# Designing a minibinder against B1L550

The target is the protein with UniProt accession B1L550.

Target sequence: MRLPEELLERARDIHSEAPSHRIKLDRVGSFGLKVPVEFKGFLLLAEADVWVSLPEGRRGVDLSRQVEAIYELSNPPKDPFSLCREAAISLLEKLNYADSSGVSIRFDAPLQDGESLKYYGVEISSIASDEIINKIRVEILGMTACPCTAELIRAYKSSEIAATHTQRSLGILEVSTKAEHPDPDKLASIIERAMSSPLRTYTKRPDEGGLVIRSLSNARLAEDVVREMIHLFLEEFGHLPEDTHILAAVRSMESVHMHDIYAERSFSLDEIRKEISSH

Starting minibinder: GEIRVTVEIEKDGKRIRFLYRFTSPEELEKALKEIIRIIEMKGADRVRITVEASSEEAARRLADKLRELAERLGYDEIEVRREGNRFTVEAERE

A model of the two together, with the target as the first chain:
């Protein structure tokens, strides 16, 4: 059933009224929207959130215009990074009472893994005001091998037994910058290269043996995985603006413990360069 | 080398500023396409694009490309300013 359009002339415009309590709101939006995206030749289903700020003198947000802003840009499907930034700008245009807008987009990114695919988590956001701040978080699983146990076993049985406990570890890189979003595949590669070994969707026995040997030969403390992630990040993305902020972290699901180990460092590019150059 | 692009667009007194940092020609082409879409979506009456590169020749070629782009988008007052390896393309329309 569709109501007559003429009723709009008689009904109050609730959204444009002043509220009883004149309090600005930071985020008013539509969350959990399903949007199609095209990522490196793949058509993916992503989840998006859209929002705007609301000034203290306006009662409500035109929520259908928010959905329209991102929906219009998502058909036909396109690159999620361009979609994210363009939708943030479109929100400010369509909702001209807002001082800022935001868009976040979440999807599982495919990554070539031999003859197969594997997936890693990506969340991007863009916050627009008189500038755009772009954020990306990448999460990917890898394998870590404990160097402490490896050394103890070597000492016990010499070279007859090469062993240590290994586990899946979640590597995290999060980047907030005024420049465009970093390439998520490069971030995922940094995380995997910092681990003892990447994880595979499957392996044949000769390849699996090589993977295990790599892991044991490249045993690393969680702390050193984070340090290596930072080192590799600076090699690849040191060109980003000086006030770019990074979080590098590892959560290791230690196979011999009832609990996880966690290591983290957050920094700006300016901060880390000063720290490194002081040595 | 590294190329730095700062874009500032304005419509009816409201301004938005965004940045690009890249090291490859592929990144440049993607950035230019996005800049065009944003300019068209906002309907900007004023655009300022600042380009800085490691070589003056690279920055000049990009600035020339941006001037041509502004002409195609219908801007009628276009100024290019030069400060070493830094070029600023400023475009306005009614």
């Amino acid at each position: 059933m569709r109501l007559p359009e003429e009723l709009l002339e008689r009904a109050r415009d609730i959204h444009s009224e002043a509220p009883s309590h004149r309090i600005k709101l930071d985020r008013v939006g539509s969350f959990g929207l399903k949007v199609p995206v095209e990522f490196k030749g793949f058509l993916l289903l992503a989840e998006a959130d859209v929002w705007v700020s609301l000034p203290e003198g306006r009662r409500g947000v035109d929520l259908s215009r928010q959905v329209e802003a991102i929906y219009e840009l998502s058909n036909p499907p396109k690159d999620p990074f361009s979609l994210c930034r363009e939708a943030a700008i479109s929100l400010l245009e369509k909702l001209n009472y807002a001082d800022s807008s935001g868009v976040s987009i979440r999807f599982d990114a495919p990554l070539q893994d031999g003859e197969s695919l594997k997936y890693y988590g990506v969340e991007i956001s863009s916050i627009a005001s008189d500038e755009i701040i772009n954020k990306i978080r990448v999460e990917i699983l890898g394998m870590t091998a404990c160097p402490c146990t490896a050394e103890l076993i070597r000492a016990y049985k010499s070279s007859e037994i090469a062993a240590t406990h290994t586990q899946r570890s979640l590597g995290i890189l999060e980047v907030s910058t005024k420049a465009e979003h970093p390439d998520p595949d490069k971030l995922a590669s940094i995380i995997e290269r910092a681990m003892s070994s990447p994880l595979r969707t499957y392996t044949k026995r000769p390849d699996e043996g090589g993977l295990v040997i790599r892991s044991l030969s490249n045993a690393r403390l969680a702390e050193d995985v984070v340090r290596e992630m930072i080192h590799l990040f600076l090699e690849e993305f040191g060109h980003l603006p000086e006030d770019t902020h990074i979080l590098a972290a590892v959560r290791s699901m230690e196979s011999v413990h009832m609990h996880d180990i966690y290591a983290e460092r957050s920094f700006s590019l300016d901060e880390i360069r000063k720290e490194i150059s002081s040595h | 080398g590294e190329i730095r692009v700062t874009v500032e667009i304005e419509k009816d007194g409201k301004r938005i500023r965004f940045l690009y940092r890249f090291t490859s020609p592929e990144e440049l082409e993607k950035a230019l396409k996005e800049i065009i879409r944003i300019i068209e979506m906002k309907g900007a009456d004023r655009v300022r694009i600042t380009v800085e590169a490691s070589s003056e020749e690279a920055a000049r070629r990009l600035a020339d490309k941006l001037r041509e782009l502004a002409e195609r988008l219908g801007y009628d007052e276009i100024e290019v300013r030069r400060e070493g390896n830094r070029f600023t393309v400023e475009a306005e329309r009614e």

Every structure and binding effect described here is a computed prediction, not a measurement.

## 1. Mutant I16T, L19I

Q: True or false: I16T with L19I strengthens predicted binding.

A: False; predicted binding gets far weaker. Both positions lie on the binder's second strand, where I16 rests against target I89 and I132, and L19 against target K178. The mutant cannot be placed reliably on the target. Polar threonine may suit the two target isoleucines poorly, but neither mutation is tested alone. The starting design remains the running best.

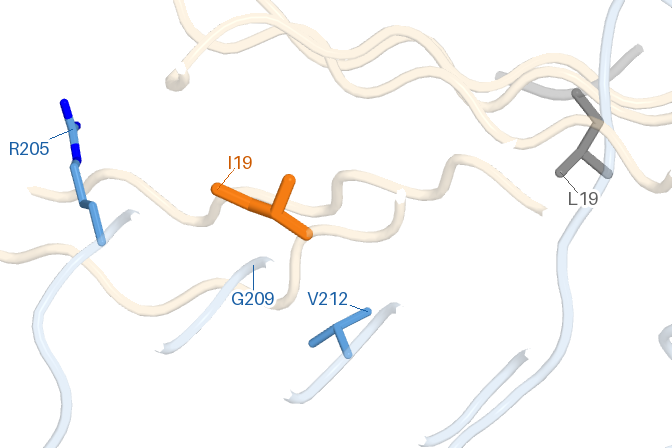
L19I near target R205, G209 and V212, with the old binder laid onto the new pose, the old side chain gray, the new one orange and target residues blue. Here and below, any dashes link polar atoms that lie close in one sampled model; the discussion ignores those that don't recur across predictions.

## 2. Mutant M41R

Q: True or false: M41R would cost the binder some of its predicted binding.

A: True, and the predicted loss is large. M41, on the binder's first helix, lies against target E86, I89 and S90. With arginine, no dependable binding arrangement emerges. Despite the nearby glutamate, this spot probably prefers an uncharged, greasy side chain. M41 stays.

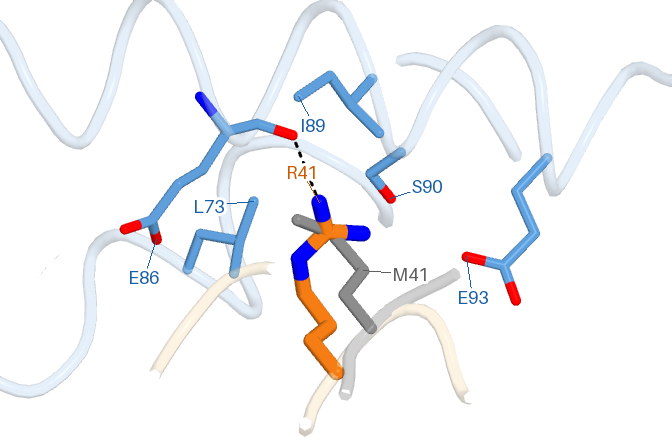
M41R with target L73, E86, I89, S90 and E93.

## 3. Mutant K14R, R21V

Q: Is the effect of K14R with R21V on predicted affinity enhancing, neutral or detrimental?

A: Enhancing, in the prediction. On the binder's second strand, K14 hydrogen-bonds to the backbone of target N96, while arginine's broader tip also reaches that of A98. Binder V21 keeps R21's contact with target A179 and its backbone hydrogen bond to E180, but meets H239 instead of P241. Binder R4 and T23 also engage target H239. Either mutation could be responsible, and both enter the running best.

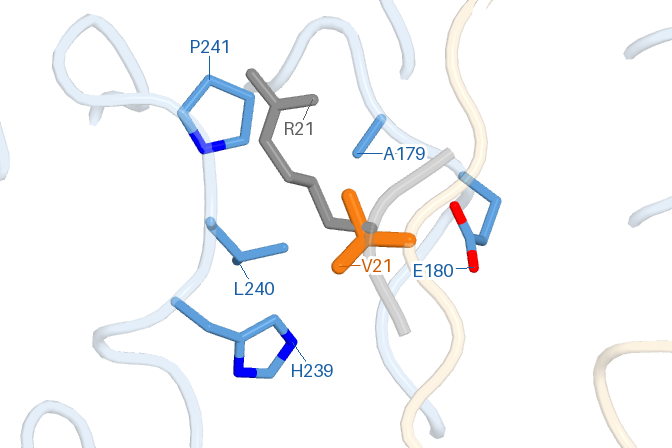
R21V with target A179, E180, H239, L240 and P241.

## 4. Mutant R37Y

Q: True or false: R37Y is expected to make this a weaker binder.

A: True, it is predicted to become far weaker. R37, on the binder's first helix, lies against target E86 and forms a salt bridge with it, although it is also near the positive target K78. The tyrosine mutant has no trustworthy docked position. Tyrosine cannot supply the charge pairing, which may explain the loss. R37 stays.

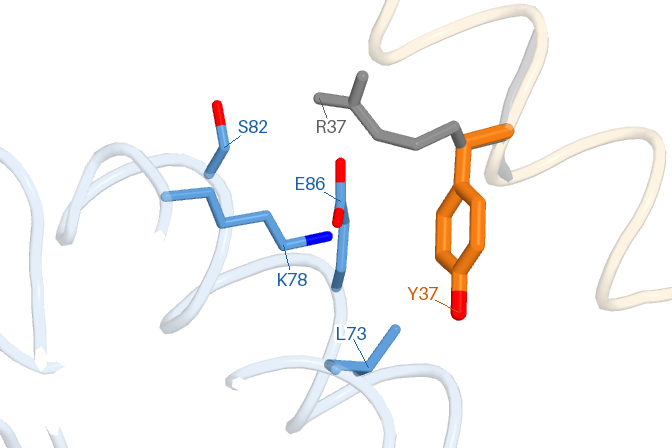
R37Y with target L73, K78, S82 and E86.

## 5. Mutant I36E, L66F

Q: How do I36E and L66F change predicted binding?

A: They boost predicted binding. The positions sit on the binder's first and second helices, and neither touches the target consistently before or after. A salt bridge appears between binder R17 and target E131, but the contacts offer no direct link to either mutation. Both are carried forward.

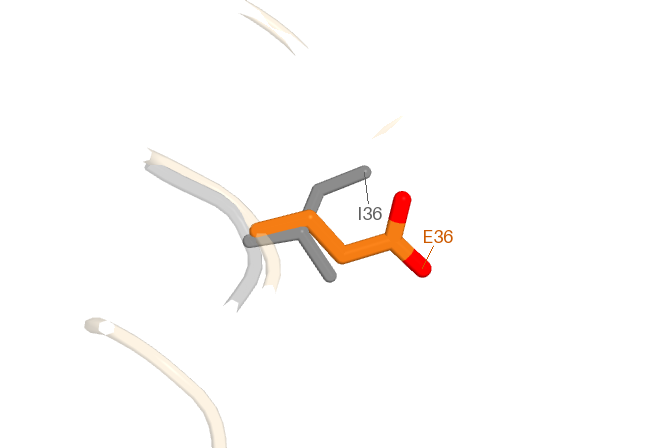
I36E, with no target residue close enough to be drawn.

## 6. Mutant M41L, A58E, R60E

Q: True or false: M41L, A58E and R60E together strengthen modelled binding.

A: False; modelled binding is essentially unchanged. In the running best, M41 reaches target L73, E86, I89 and S90, whereas the shorter leucine keeps only E86. Positions 58 and 60, on the binder's second helix, make no lasting target contact. Leucine may be tolerated where arginine is not because it remains hydrophobic. None of these mutations is kept.

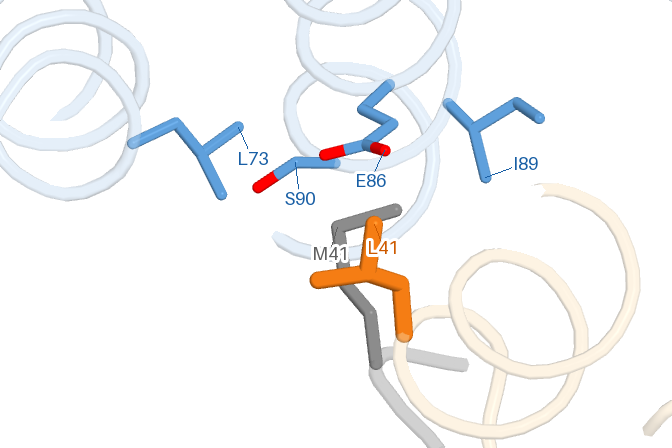
M41L with target L73, E86, I89 and S90.

## 7. Mutant K42F, R81T

Q: True or false: K42F with R81T would cost the binder some predicted binding.

A: False; it makes a large predicted gain. On the binder's first helix, K42 forms a salt bridge with target E93. Phenylalanine gives that up to lie against target I89 and E93, while binder K11 takes over the charge pairing. Binder R14 and I16 also meet target L92.

Position 81, on the binder's fourth strand, stays out of regular contact. Aromatic packing on the target helix is therefore the likelier cause, though K42F is not tested alone. Both mutations join the running best.

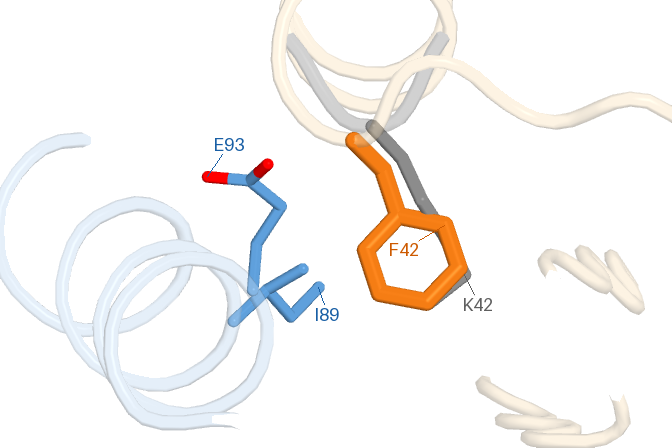
K42F with target I89 and E93.

## 8. Mutant A31I, M41L, K65E

Q: Classify the effect of A31I, M41L and K65E on computed affinity: enhancing, neutral or detrimental?

A: Neutral, as computed. On the binder's first helix, the larger I31 only grazes target E180, and L41 keeps target L73 and E86 while losing I89 and S90. Position 65, on the second helix, has no regular partner in either form. The running best is unchanged.

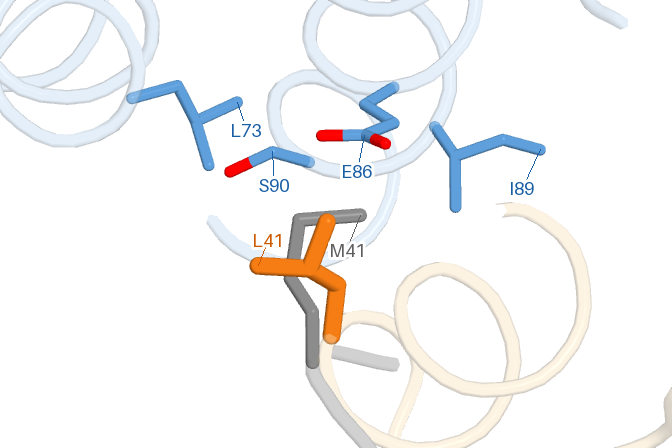
M41L beside target L73, E86, I89 and S90.

## 9. Mutant A31I, M41L, R60E

Q: True or false: A31I, M41L and R60E are predicted to make a weaker binder.

A: False; predicted binding barely shifts. Binder I31 again brushes target E180, L41 holds only target L73 and E86, and binder E60 finds no partner. Binder I16 moves from target L92 and I132 to I89 and E131, perhaps covering some of what leucine leaves open. The running best stands.

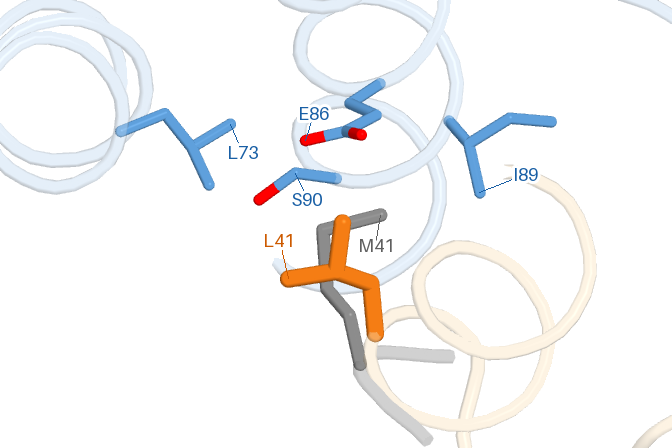
M41L near target L73, E86, I89 and S90.

## 10. Mutant M41L

Q: Briefly, how does M41L alone change expected binding?

A: It leaves expected binding about as it is. Leucine again gives up target I89 and S90, and binder I16 picks up I89. With no other mutation to mask its effect, this suggests that methionine's extra reach is dispensable. The running best keeps M41.

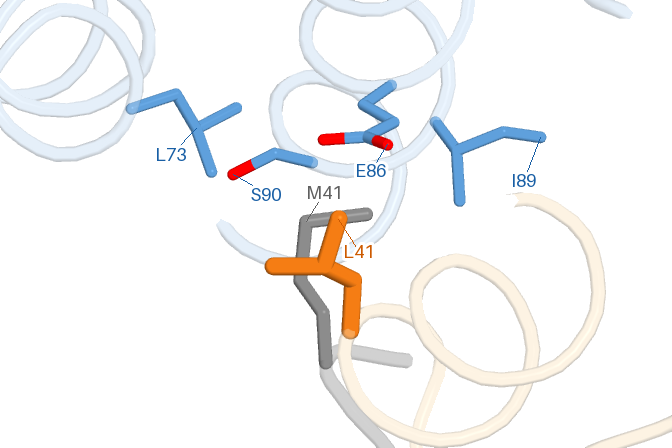
M41L and target residues L73, E86, I89 and S90.

## 11. Mutant T23S

Q: True or false: T23S strengthens predicted binding.

A: False; predicted binding is essentially unchanged. T23, in a binder loop, leans on target H239. Serine lacks threonine's methyl group and loses that contact, while binder R4 forms a hydrogen bond to the H239 backbone. The loop contact seems minor or replaceable. T23 stays.

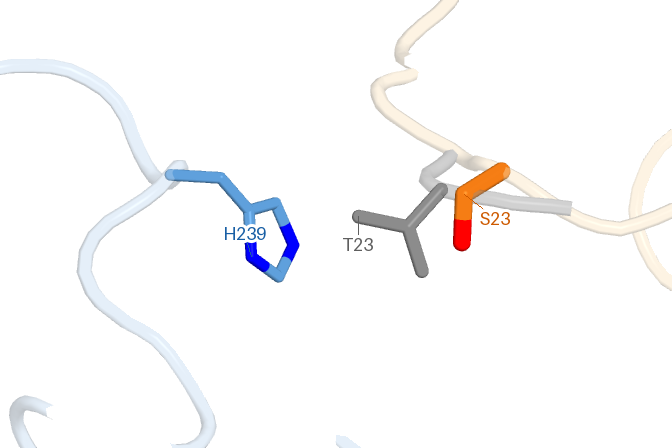
T23S with target H239.

## 12. Mutant L19M, M41L, F42W

Q: True or false: L19M, M41L and F42W would cost the binder some modelled binding.

A: False; it gains slightly in modelled binding. Tryptophan's larger ring system keeps target I89 and E93 and adds L92. On the binder's second strand, M19 retains target K178 and A179 and reaches P241, but loses a backbone hydrogen bond with E180. Binder L41 again touches only target L73 and E86. The wider nonpolar reach at 19 or 42 may help, but this mutant cannot separate them. All three mutations are carried forward.

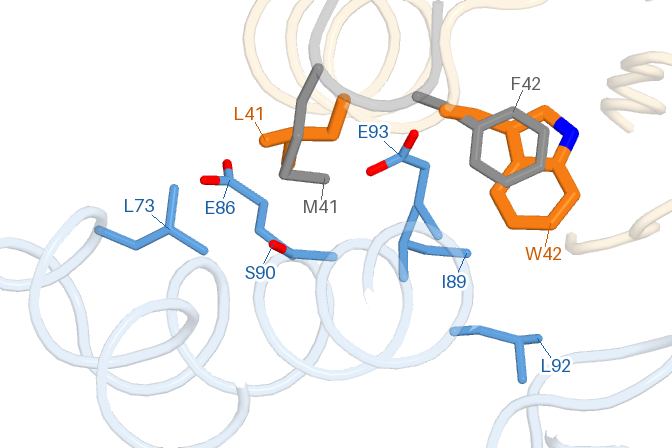
M41L and F42W with target L73, E86, I89, S90, L92 and E93.

## 13. Mutant E27K, W42F

Q: Is E27K with W42F enhancing, neutral or detrimental for predicted affinity?

A: Neutral, by prediction. E27, on the binder's first helix, is near the negative target E180, but lysine ends up near the positive target K186, apparently trading one repulsion for another. Binder F42 keeps target I89 and loses L92 and E93, while binder M19 gains a backbone hydrogen bond with target E180. Neither mutation is adopted.

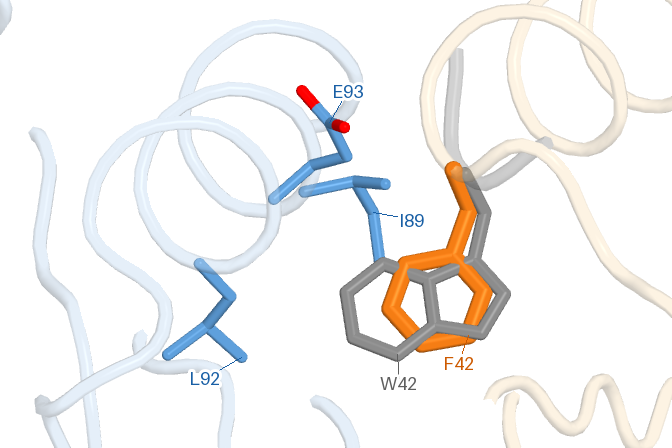
W42F with target I89, L92 and E93.

## 14. Mutant E27K

Q: True or false: E27K alone is expected to weaken the binder.

A: False; its expected binding hardly moves. Binder position 27 again exchanges one like-charged neighbour, target E180, for another, K186. With both signs of charge nearby on the target, reversing this side chain's charge plausibly offers little. E27 stays.

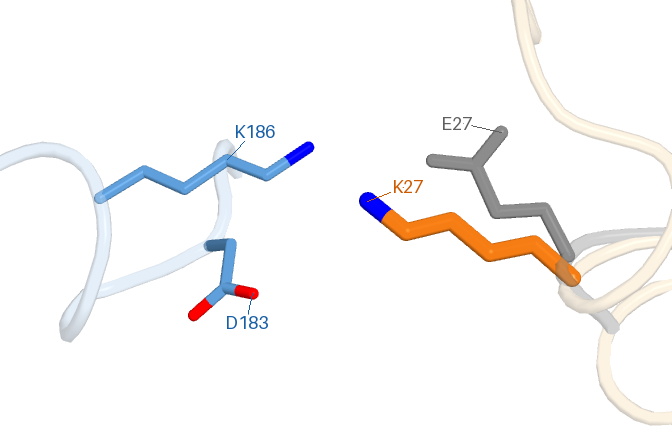
E27K with target D183 and K186.

## 15. Mutant W42F

Q: How does W42F alone change predicted binding?

A: It erodes predicted binding slightly. The smaller ring touches target I89 but no longer L92 or E93, and binder K30 loses its salt bridge with target D79. Tryptophan's broader coverage appears to give a small advantage, small enough to go unseen alongside E27K. W42 stays.

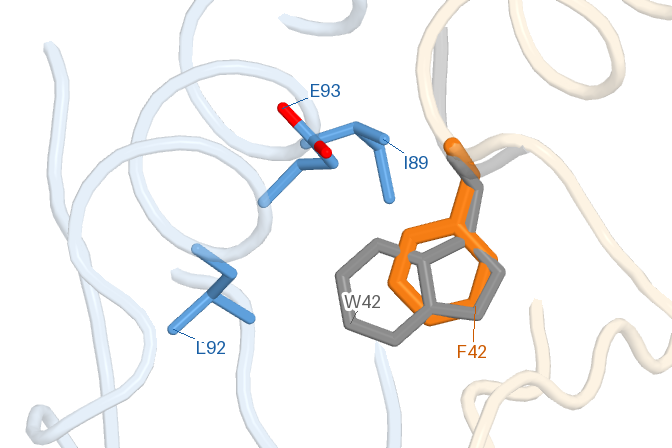
W42F beside target I89, L92 and E93.

## 16. Mutant K30Y, E34P

Q: True or false: K30Y with E34P strengthens computed binding.

A: False; computed binding gets weaker. On the binder's first helix, K30 forms a salt bridge with target D79, while E34 forms one with target R85 and hydrogen-bonds to S82. Tyrosine finds no lasting partner, and proline only skims R85. Proline also lacks the backbone NH that helps hold a helix together. Lost charge pairs, helix strain or both may be responsible. Neither mutation is kept.

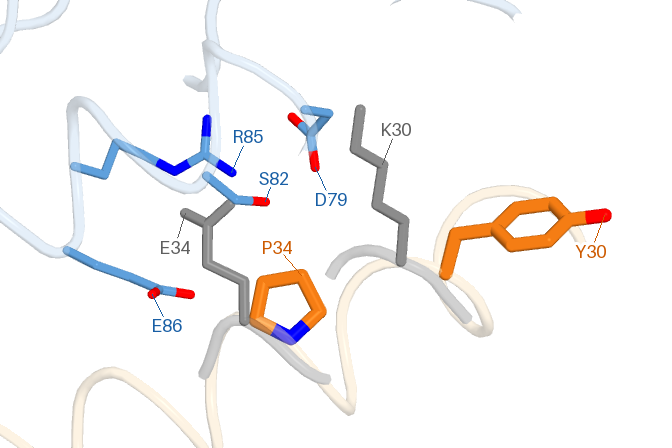
E34P and K30Y with target D79, S82, R85 and E86.

## 17. Mutant F22I, W42F, V47I

Q: True or false: F22I, W42F and V47I would cost the binder some predicted binding.

A: False; predicted binding is retained. F22I removes a glancing contact between the binder's second strand and target E180, and position 47, on the third strand, has no consistent contact either way. Binder F42 again reaches only target I89. The contacts do not clearly explain why the slight cost of W42F disappears here. The running best stands.

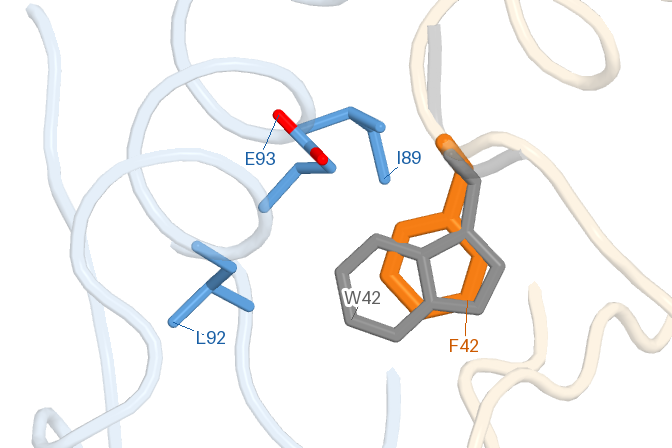
W42F near target I89, L92 and E93.

## What this target wants from a binder

The overall best is mutant 12, predicted to bind far better than the starting design. It carries K14R, L19M, R21V, I36E, M41L, K42W, L66F and R81T.

Final sequence: GEIRVTVEIEKDGRRIRFMYVFTSPEELEKALKEIERIIELWGADRVRITVEASSEEAARRLADKFRELAERLGYDEIEVTREGNRFTVEAERE

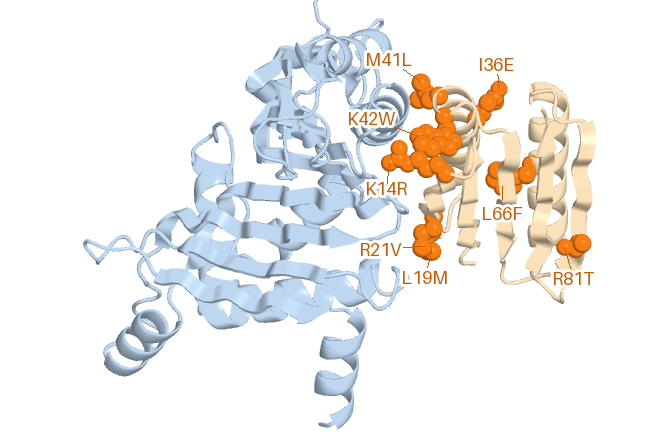
The final complex, with the target pale blue, the binder pale orange and side chains that differ from the start as orange spheres.

The predictions favor an interface built on the binder's first helix and second strand. Along the helix, they favor complementary charges: binder K30, E34 and R37 facing target D79, R85 and E86, respectively. Farther along they favor nonpolar side chains, with I38 against target I89, methionine or leucine at 41, and an aromatic ring at 42. Tryptophan has a slight edge there, covering target I89, L92 and E93, while binder K11 pairs with E93.

On the strand, the favored design hydrogen-bonds R14 to the backbone of target N96 and A98, and pairs the backbone of binder R17 with target D130 and I132. Hydrophobic binder I16 and F18 cover target I132, and binder M19 and V21 lie around target A179. The strand mutations all come in combinations, so individual preferences are less certain.

The predictions argue against arginine at 41, tyrosine at 37, I16T with L19I, and K30Y with E34P. The mutations tried at binder positions 22, 23, 27 and 31, on the rim of the interface, bring no evident gain.